# Minibinder design against a HIT family hydrolase

The target was a HIT family hydrolase from the Bacteroidota/Chlorobiota group.

Target sequence: MSSIFTKIINGEIPCHKVAETEHYFAFLDIAPFVEAHTLVIPKREVDYIFDLTDEELSGLICFAKRVAKAIEEVTGCPRMALAVMGLEVPHAHIHLGPIRSEGDFRPENRAKTPPTSDELAETARKIRSVYERDNR

Starting binder sequence: SEDAFRALYRLYVAARNGARYLGDDGVPPPSMDFFDEIKDLIEDPKLLEALREVAEQYVERFRELRRRR

Here is the predicted structure of the unmutated complex.
């Protein structure tokens, strides 16, 4: 049975895509800890991020770096946070979020009133535009 | 669609409640009871089945992780 993230990659479940390569995929979290909270995933379904091969893990983090740079430009943040947790979804994923203080990127911050789909679509469009400009 | 994203938010809430179940014996085990609200939001049968599969994965994952404690 494929994970929710595999269903998103395959178009079975909708998302707000930020970037995609042959092996990796990035999209907005619908219940963000912070504005522009983004999930970065391998297309190959592996539950635990530390079960990825070294090559896959290296490629994933380098892709996450490219996505983070686009988010940074769009949001003007002083820093990008990066986190791995992995209990809720059985598909390896990296959380990215712009922060101005260390308290900005915590699970407790998840929006109780989630952004609208239109708001997320606009955020994704801005990030995708910068990513594509810089990574063609 | 907006209804699809409201359904996904309900799945997120179910996953968070499952994570609370992992850490707190007072939280009841997750079940599919919440999925009735999702059925009402989604007319596309392919999307509804995909969401049902995810919901079932979430319920089973948290029960399995709790057993491994």
């Amino acid at each position: 049975m494929s994970s929710i993230f595999t269903k998103i990659i395959n178009g079975e479940i909708p998302c707000h895509k930020v970037a995609e390569t042959e092996h990796y995929f990035a999209f907005l979290d619908i219940a963000p800890f912070v504005e522009a909270h983004t999930l970065v995933i391998p297309k190959r379904e592996v539950d635990y991020i530390f079960d990825l091969t070294d090559e896959e893990l290296s490629g994933l983090i380098c892709f996450a770096k490219r996505v983070a740079k686009a988010i940074e430009e769009v949001t003007g943040c002083p820093r990008m946070a990066l986190a791995v947790m992995g209990l809720e979804v059985p598909h390896a994923h990296i959380h990215l979020g712009p922060i101005r203080s260390e308290g900005d990127f915590r699970p407790e911050n998840r929006a109780k009133t989630p952004p609208t789909s239109d708001e997320l679509a606009e955020t994704a469009r801005k990030i995708r535009s910068v990513y594509e400009r810089d990574n063609r | 669609s907006e209804d699809a994203f409201r359904a996904l938010y309900r799945l997120y809430v179910a996953a968070r409640n499952g994570a609370r179940y992992l850490g707190d014996d007072g939280v009841p085990p997750p079940s599919m009871d919440f999925f009735d609200e999702i059925k009402d939001l989604i007319e596309d049968p392919k999307l509804l089945e995909a969401l049902r599969e995810v919901a079932e994965q979430y319920v089973e994952r948290f029960r399995e992780l709790r057993r491994r404690r």

All structures and outcomes here were predicted by computation, and none was measured.

Round 1. The starting binder, the first reference, received A15→T + A50→V + E53→N + R61→Q. A15 had touched target E88 and A50 target I13, while E53 and R61 had formed salt bridges with target K7 and D47. Computed binding went down. T15 and V50 kept their partners, but both salt bridges disappeared, as did the arginine's hydrogen bonds to the backbone of target G86 and L87. These polar losses were the likeliest cause.

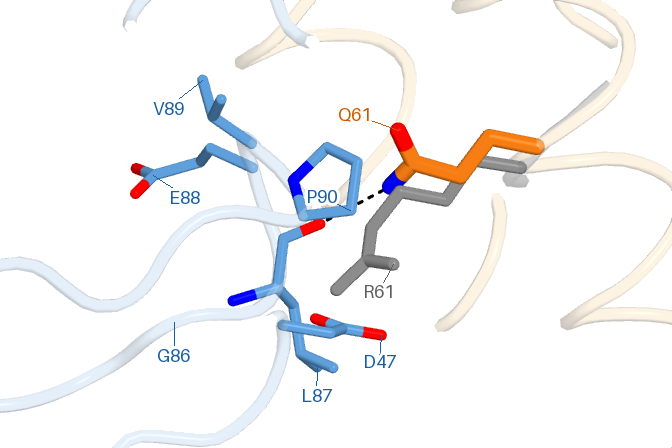
R61→Q near target D47, G86, L87 and P90, with the old side chain gray, the new one orange and target residues blue. Throughout, dashed lines are the polar contacts of just the one model drawn; the text follows the consensus of the predictions, so the two can differ.

Round 2. F5→T replaced a binder ring that lay against target P14, C15, H16, I30 and S117. Computed binding stayed about level, and the reference was kept. Threonine only grazed the target, but binder L8 and Y9 gained contact with target I30, and binder L47 with target P14, which may have compensated.

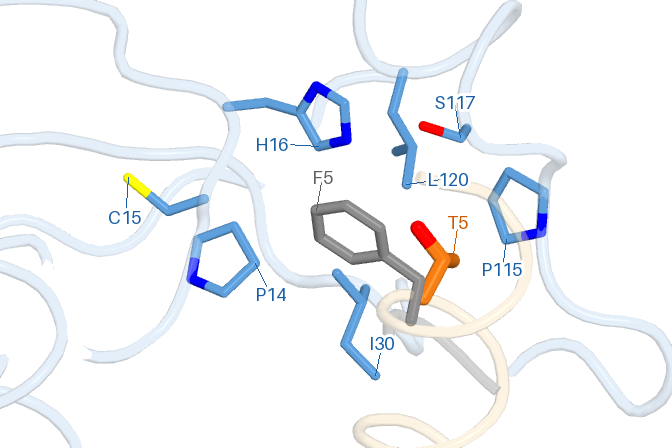
F5→T with target P14, C15, H16, I30 and S117.

Round 3. E2→D shortened a binder residue that hydrogen-bonded to the backbone of target S117. There was little change in computed binding, and the edit was dropped. D2 only brushed S117, suggesting that this bond near the binder's end contributed little.

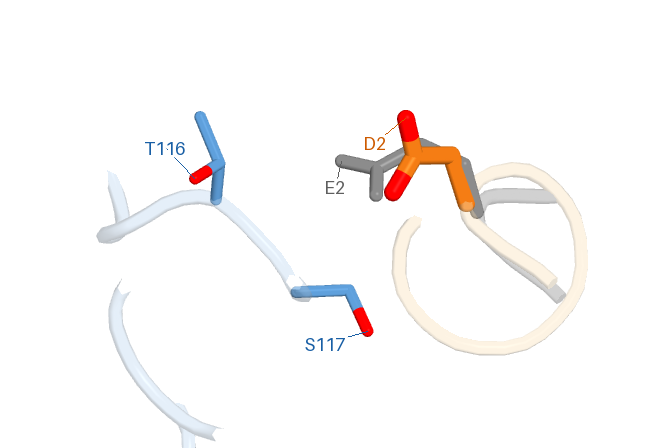
E2→D beside target T116 and S117.

Round 4. The edits were Y12→Q + L47→P + E53→D + Y58→Q. Binder Y12 had contacted target A31 and R110, L47 target I13, and E53 target M1 and K7, while Y58 had skimmed target I4, E88 and V89. Computed binding went down sharply. The binder could not be placed reliably, so its new contacts were unknown. Proline may have disrupted the binder's third helix, and losing the Y12 ring may have added to the damage.

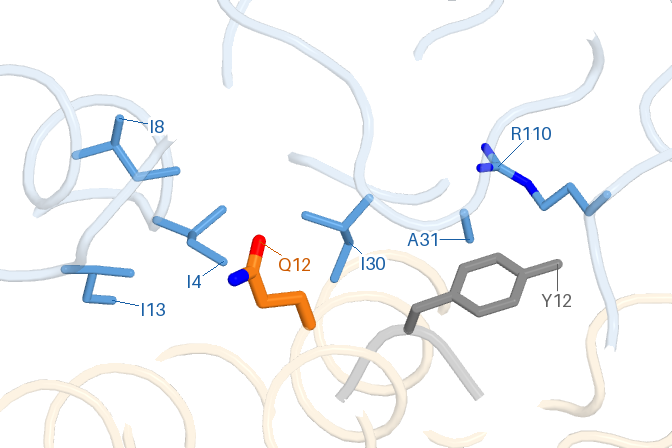
Y12→Q, laid onto the reference pose, near target I30, A31 and R110.

Round 5. Y58→M exchanged the binder tyrosine that lightly touched target I4, E88 and V89. Computed binding went up, and this design became the reference. M58 had no stable contact with the target, so the contacts did not explain the gain. Possibly a slimmer, flexible side chain was easier to accommodate than the ring.

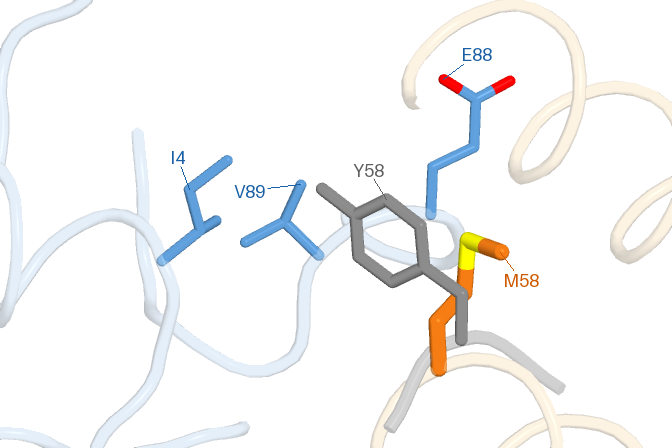
Y58→M with target I4, E88 and V89.

Round 6. Y9→R replaced a binder tyrosine that rested on target A31 and P114 and hydrogen-bonded to the backbone of target A111 and K112. Computed binding held steady, and the tyrosine was retained. Arginine lay against target I30 and P114 and bonded to the backbone of target I30 and P115, apparently offering a comparable mix of packing and hydrogen bonding.

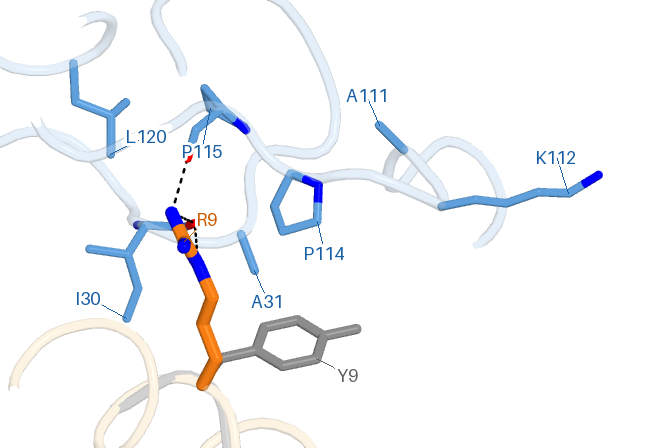
Y9→R among target I30, A111, K112, P114 and P115.

Round 7. L8→A + R16→L + A19→Y + V54→A were made together. Binder L8 had packed against target I13 and V54 against target I4 and K7, while R16 and A19 had grazed target E88. The result was a large drop in computed binding. A54 kept its partners, L16 reached target R110 and Y19 target L87, but A8 scarcely reached I13, and binder F5 left target P14 and C15. Less bulk at position 8 and more at 19 may have shifted the first helix.

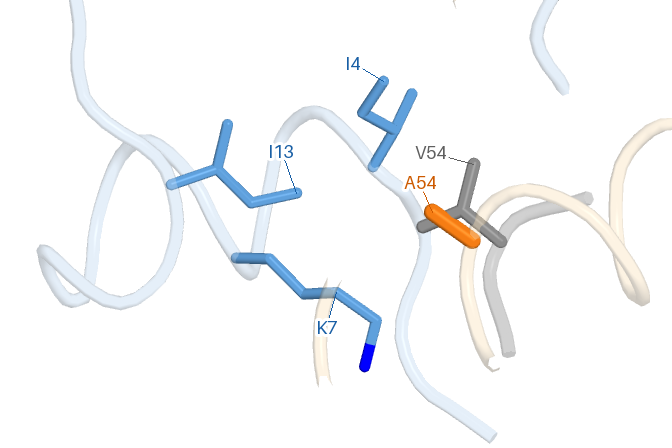
V54→A with target I4, K7 and I13.

Round 8. This round combined F5→W + L8→M + Y12→D + R61→P. Binder F5 and L8 had covered the target's I13 to H16 stretch, Y12 had met target A31 and R110, and R61 target D47 and P90. Computed binding went far down, and no dependable pose emerged. A proline within the third helix and a charge replacing the Y12 ring were both plausible causes, though neither was isolated.

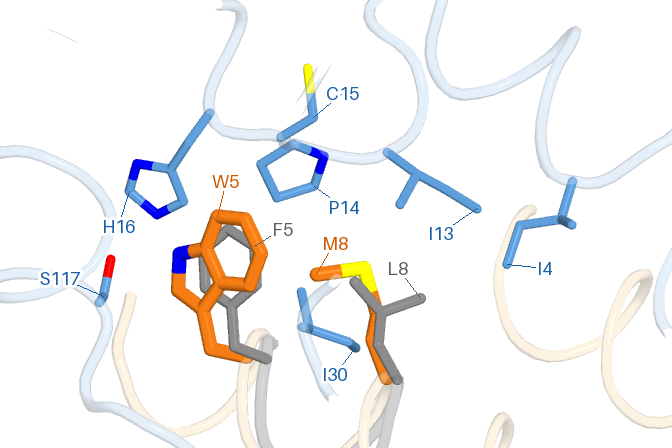
F5→W + L8→M near target I13, P14, H16 and I30.

Round 9. The binder received E2→Q + F5→I + A19→N + E53→H. E2 had touched target T116 and S117, F5 the patch around target H16, and E53 target M1 and K7, while A19 had brushed target E88. Computed binding fell steeply. Q2 kept the backbone bond to S117 and N19 settled against E88, but I5 held only S117 and H53 made no salt bridge to K7. Since threonine had been tolerated at position 5, the missing bridge was a better suspect than the missing ring alone.

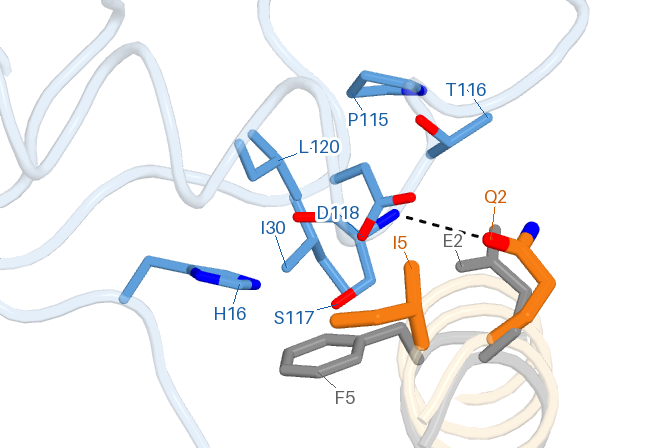
F5→I + E2→Q with target H16, I30, T116 and S117.

Round 10. E2→D was tried on the current reference, where binder E2 touched target T116 and bonded to the backbone of target S117. Computed binding hardly moved, and the reference stood. D2 made only glancing contact, and binder Y9 lost its bonds to the backbone of target A111 and K112. These hydrogen bonds therefore seemed dispensable.

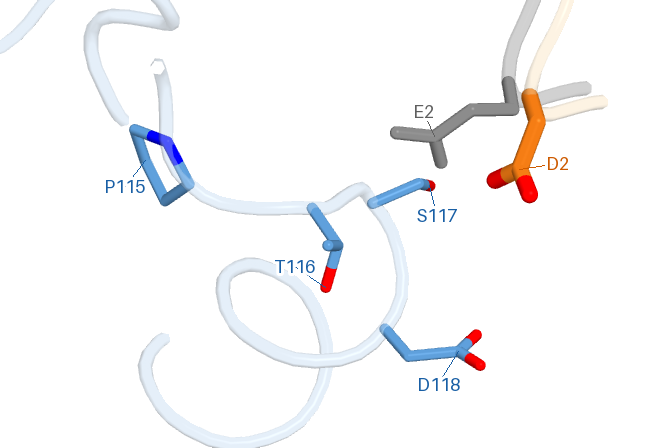
E2→D beside target P115, T116, S117 and D118.

Round 11. The edits were D3→N + L8→I + R16→A + M58→Q. Binder D3 and M58 had lacked stable target contacts, L8 had rested on target I13, and R16 had skimmed target E88, P107 and E108. Computed binding went up greatly, and all four edits entered the reference. I8 covered target P14 as well as I13, binder Y12 moved from target R110 to D29 and I30, and binder A15 met target E88. N3 and Q58 had no steady partners, and A16 only faint ones. A better fit of the branched isoleucine, or removal of a long cationic side chain near target R110, may have seated the first helix more snugly, but no edit could be credited alone.

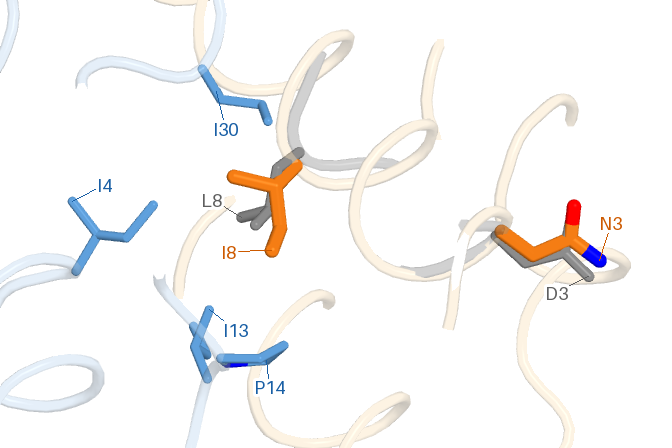
L8→I + D3→N with target I4, I13, P14 and I30.

Round 12. I8→L + A19→W + A50→D + F62→I came next. Binder I8 had touched target I13 and P14, A19 target L87 and E88, A50 target I13, and F62 target E88. Computed binding went down by a wide margin. L8 exchanged P14 for target I30, W19 kept only L87, and I62 lost steady contact. D50 formed a salt bridge with target K7 but sat near the like charge of target E12. Repulsion, crowding by tryptophan and loss of the F62 ring could each have contributed.

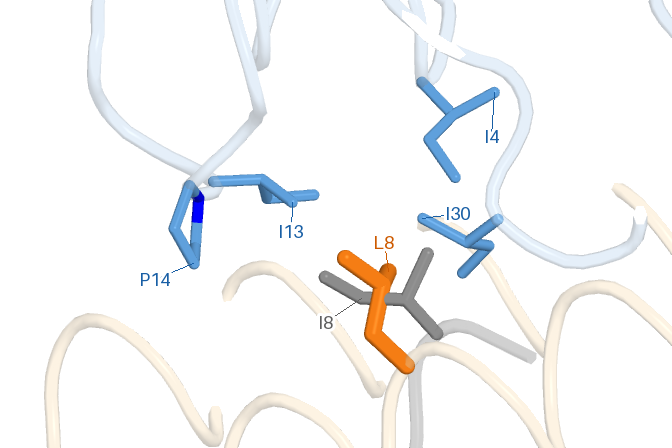
I8→L with target I4, I13, P14 and I30.

Round 13. E53→I altered the binder glutamate that leaned on target M1 and paired with target K7. Computed binding went down. Isoleucine still touched M1 but could not form the salt bridge, which pointed to the negative charge as the useful feature, in line with rounds 1 and 9.

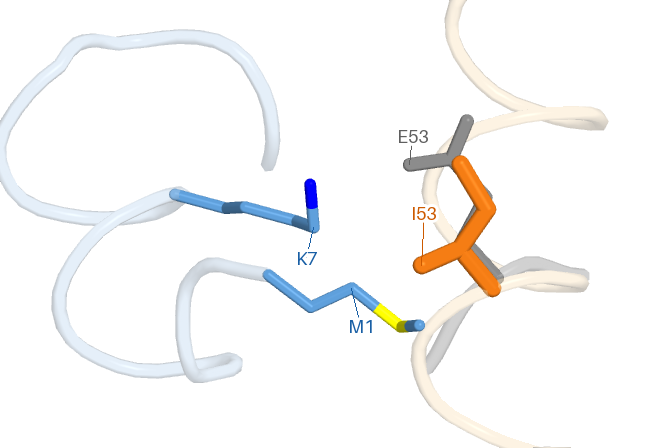
E53→I beside target M1 and K7.

Round 14. R61→T replaced a binder arginine that, in this reference, bonded to the backbone of target L87 and lay against target P90. The edit sent computed binding down. Threonine hardly reached either residue, and distant contacts also lapsed, including binder Y12 with target A31. Arginine's length and hydrogen-bond donors probably helped anchor the binder on this target loop.

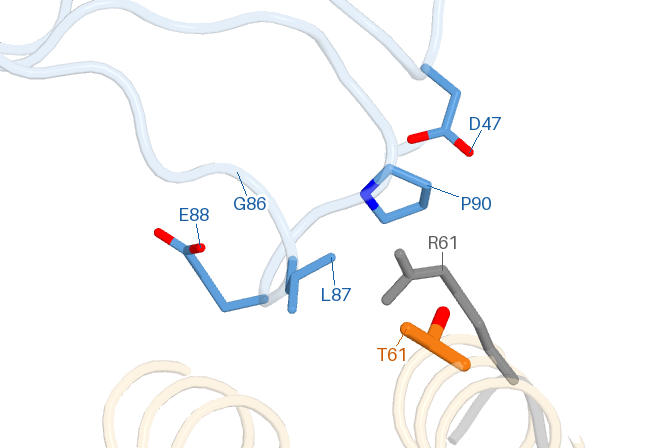
R61→T near target D47, G86, L87 and P90.

Round 15. This round combined A4→S + F5→Y + A16→K + R61→M. Binder A4 had grazed target P14 and A16 target E88 and R110, while F5 had covered target P14 to H16 and R61 had held target L87 and P90. Computed binding dropped heavily. Y5 shifted toward target T116 and L120 and bonded to the backbone of target I30 and P115. K16 paired with E88 but approached the positive R110, and M61 lost the bond to L87. The new polar contacts apparently failed to offset the repulsion and lost anchoring.

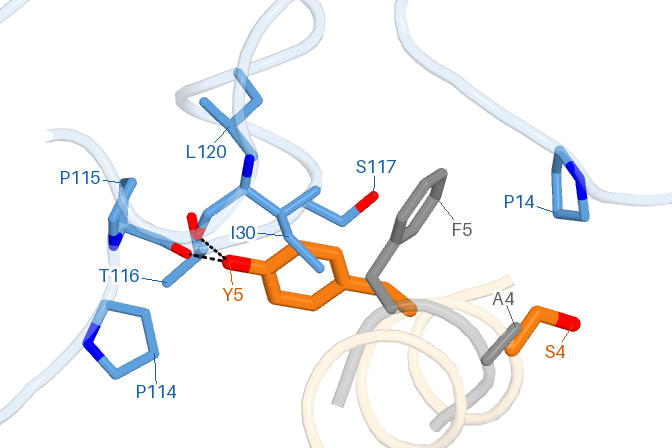
F5→Y + A4→S with target P14, I30, P115 and L120.

Round 16. The binder received F5→M + A19→I + L22→V + R61→H. F5 had occupied the patch around target H16, A19 had touched target L87 and E88, L22 had brushed L87, and R61 had held target L87 and P90. Computed binding went down. H61 preserved the arginine's contacts, but M5 lost target C15 and I30, I19 lost L87, and binder A15 left E88. Thinner packing along the first helix was a possible explanation.

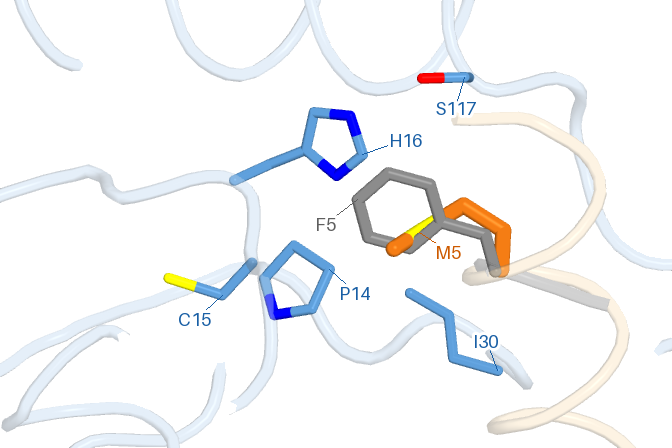
F5→M among target P14, C15, H16, I30 and S117.

Round 17. Y9→H changed a binder ring that contacted target I30, A31 and P114 and bonded to the backbone of target A111 and K112. Computed binding was essentially unchanged, and the edit was not kept. Histidine covered much the same surface, added target T113 and retained the bond to A111. Like arginine, it seemed an adequate substitute because it could both pack and donate a hydrogen bond.

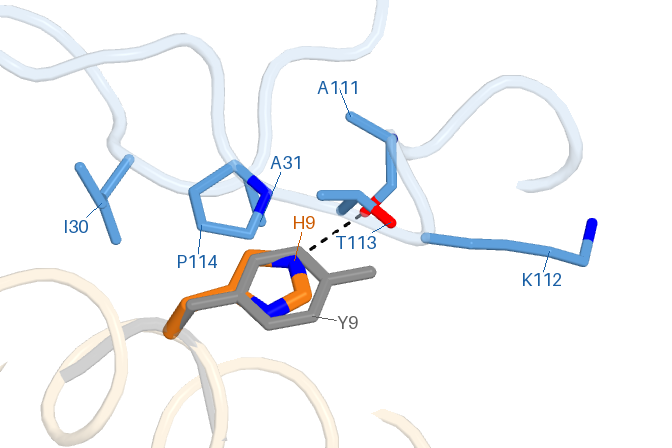
Y9→H with target I30, A31, A111, K112 and P114.

Round 18. A4→I enlarged a binder residue that only just reached target P14. Computed binding remained about the same, so the reference kept alanine. Isoleucine packed more fully against P14, perhaps to little effect because binder F5 and I8 already covered that proline.

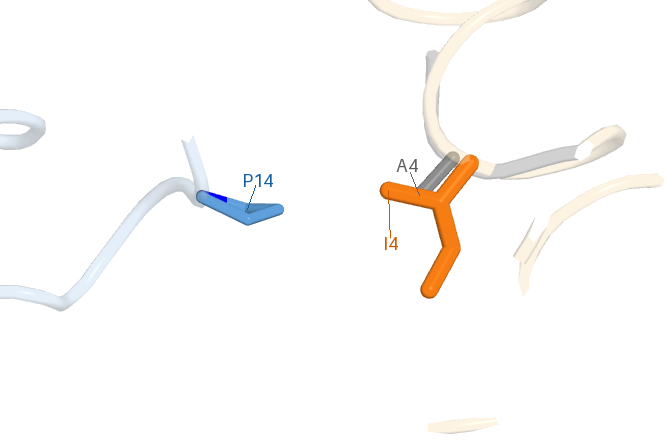
A4→I beside target P14.

Round 19. F62→M replaced the binder ring that lay against target E88. Computed binding went down sharply. Methionine only grazed E88, and binder A19 lost target L87 and E88, although binder L65 picked up L87. The rigid ring probably helped hold both binder helices against this loop, a reading that also fitted the isoleucine in round 12.

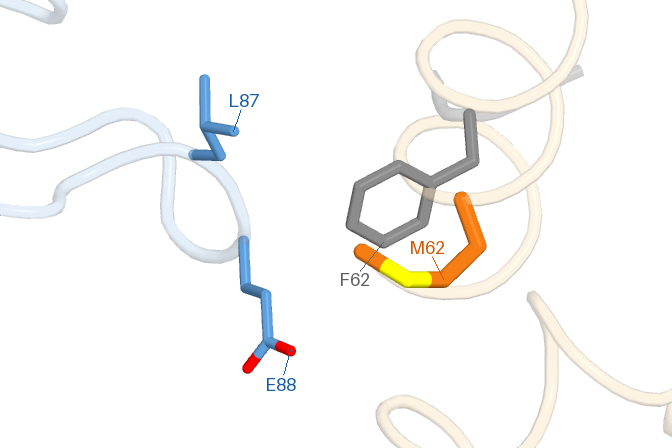
F62→M with target L87 and E88.

The best design was the reference from round 11, with computed binding far above that of the starting binder. Its net edits were D3→N + L8→I + R16→A + Y58→Q, and its interface was predicted with confidence.

Final binder sequence: SENAFRAIYRLYVAAANGARYLGDDGVPPPSMDFFDEIKDLIEDPKLLEALREVAEQQVERFRELRRRR

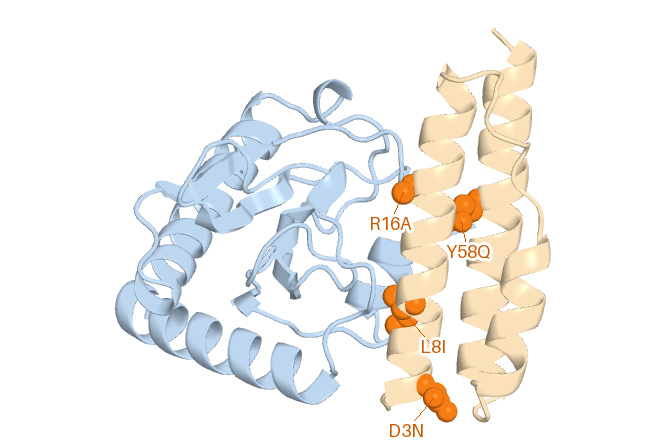
The final complex, with the target pale blue, the binder pale orange and side chains that differ from the start as orange spheres.

The predictions favored a binder that engaged the target through its first and third helices. Single edits gave the clearest support to three binder positions: an aromatic F62 against target E88, a long, hydrogen-bonding R61 at target L87 and P90, and an acidic E53 opposite target K7. Around these, nonpolar binder residues I8, L47, A50 and L51 surrounded target I13, V54 met target I4 and K7, and the Y12 ring covered target D29 to A31. Evidence from combined edits, and thus less certain, favored isoleucine at binder position 8 and small side chains at 15, 16 and 19, facing target E88.

The predictions were more permissive at binder positions 2 and 4, and at 9 for side chains able to pack and donate a hydrogen bond. Binder F5 made broad contact yet could give way to threonine, and position 58 did better with methionine than tyrosine, with glutamine present in the best design. Computed binding argued against removing the binder's charge at 53, reach at 61 or ring at 62. More tentatively, it argued against helical prolines, loss of the Y12 ring, bulky residues at 19, and like charges placed beside target E12 or R110.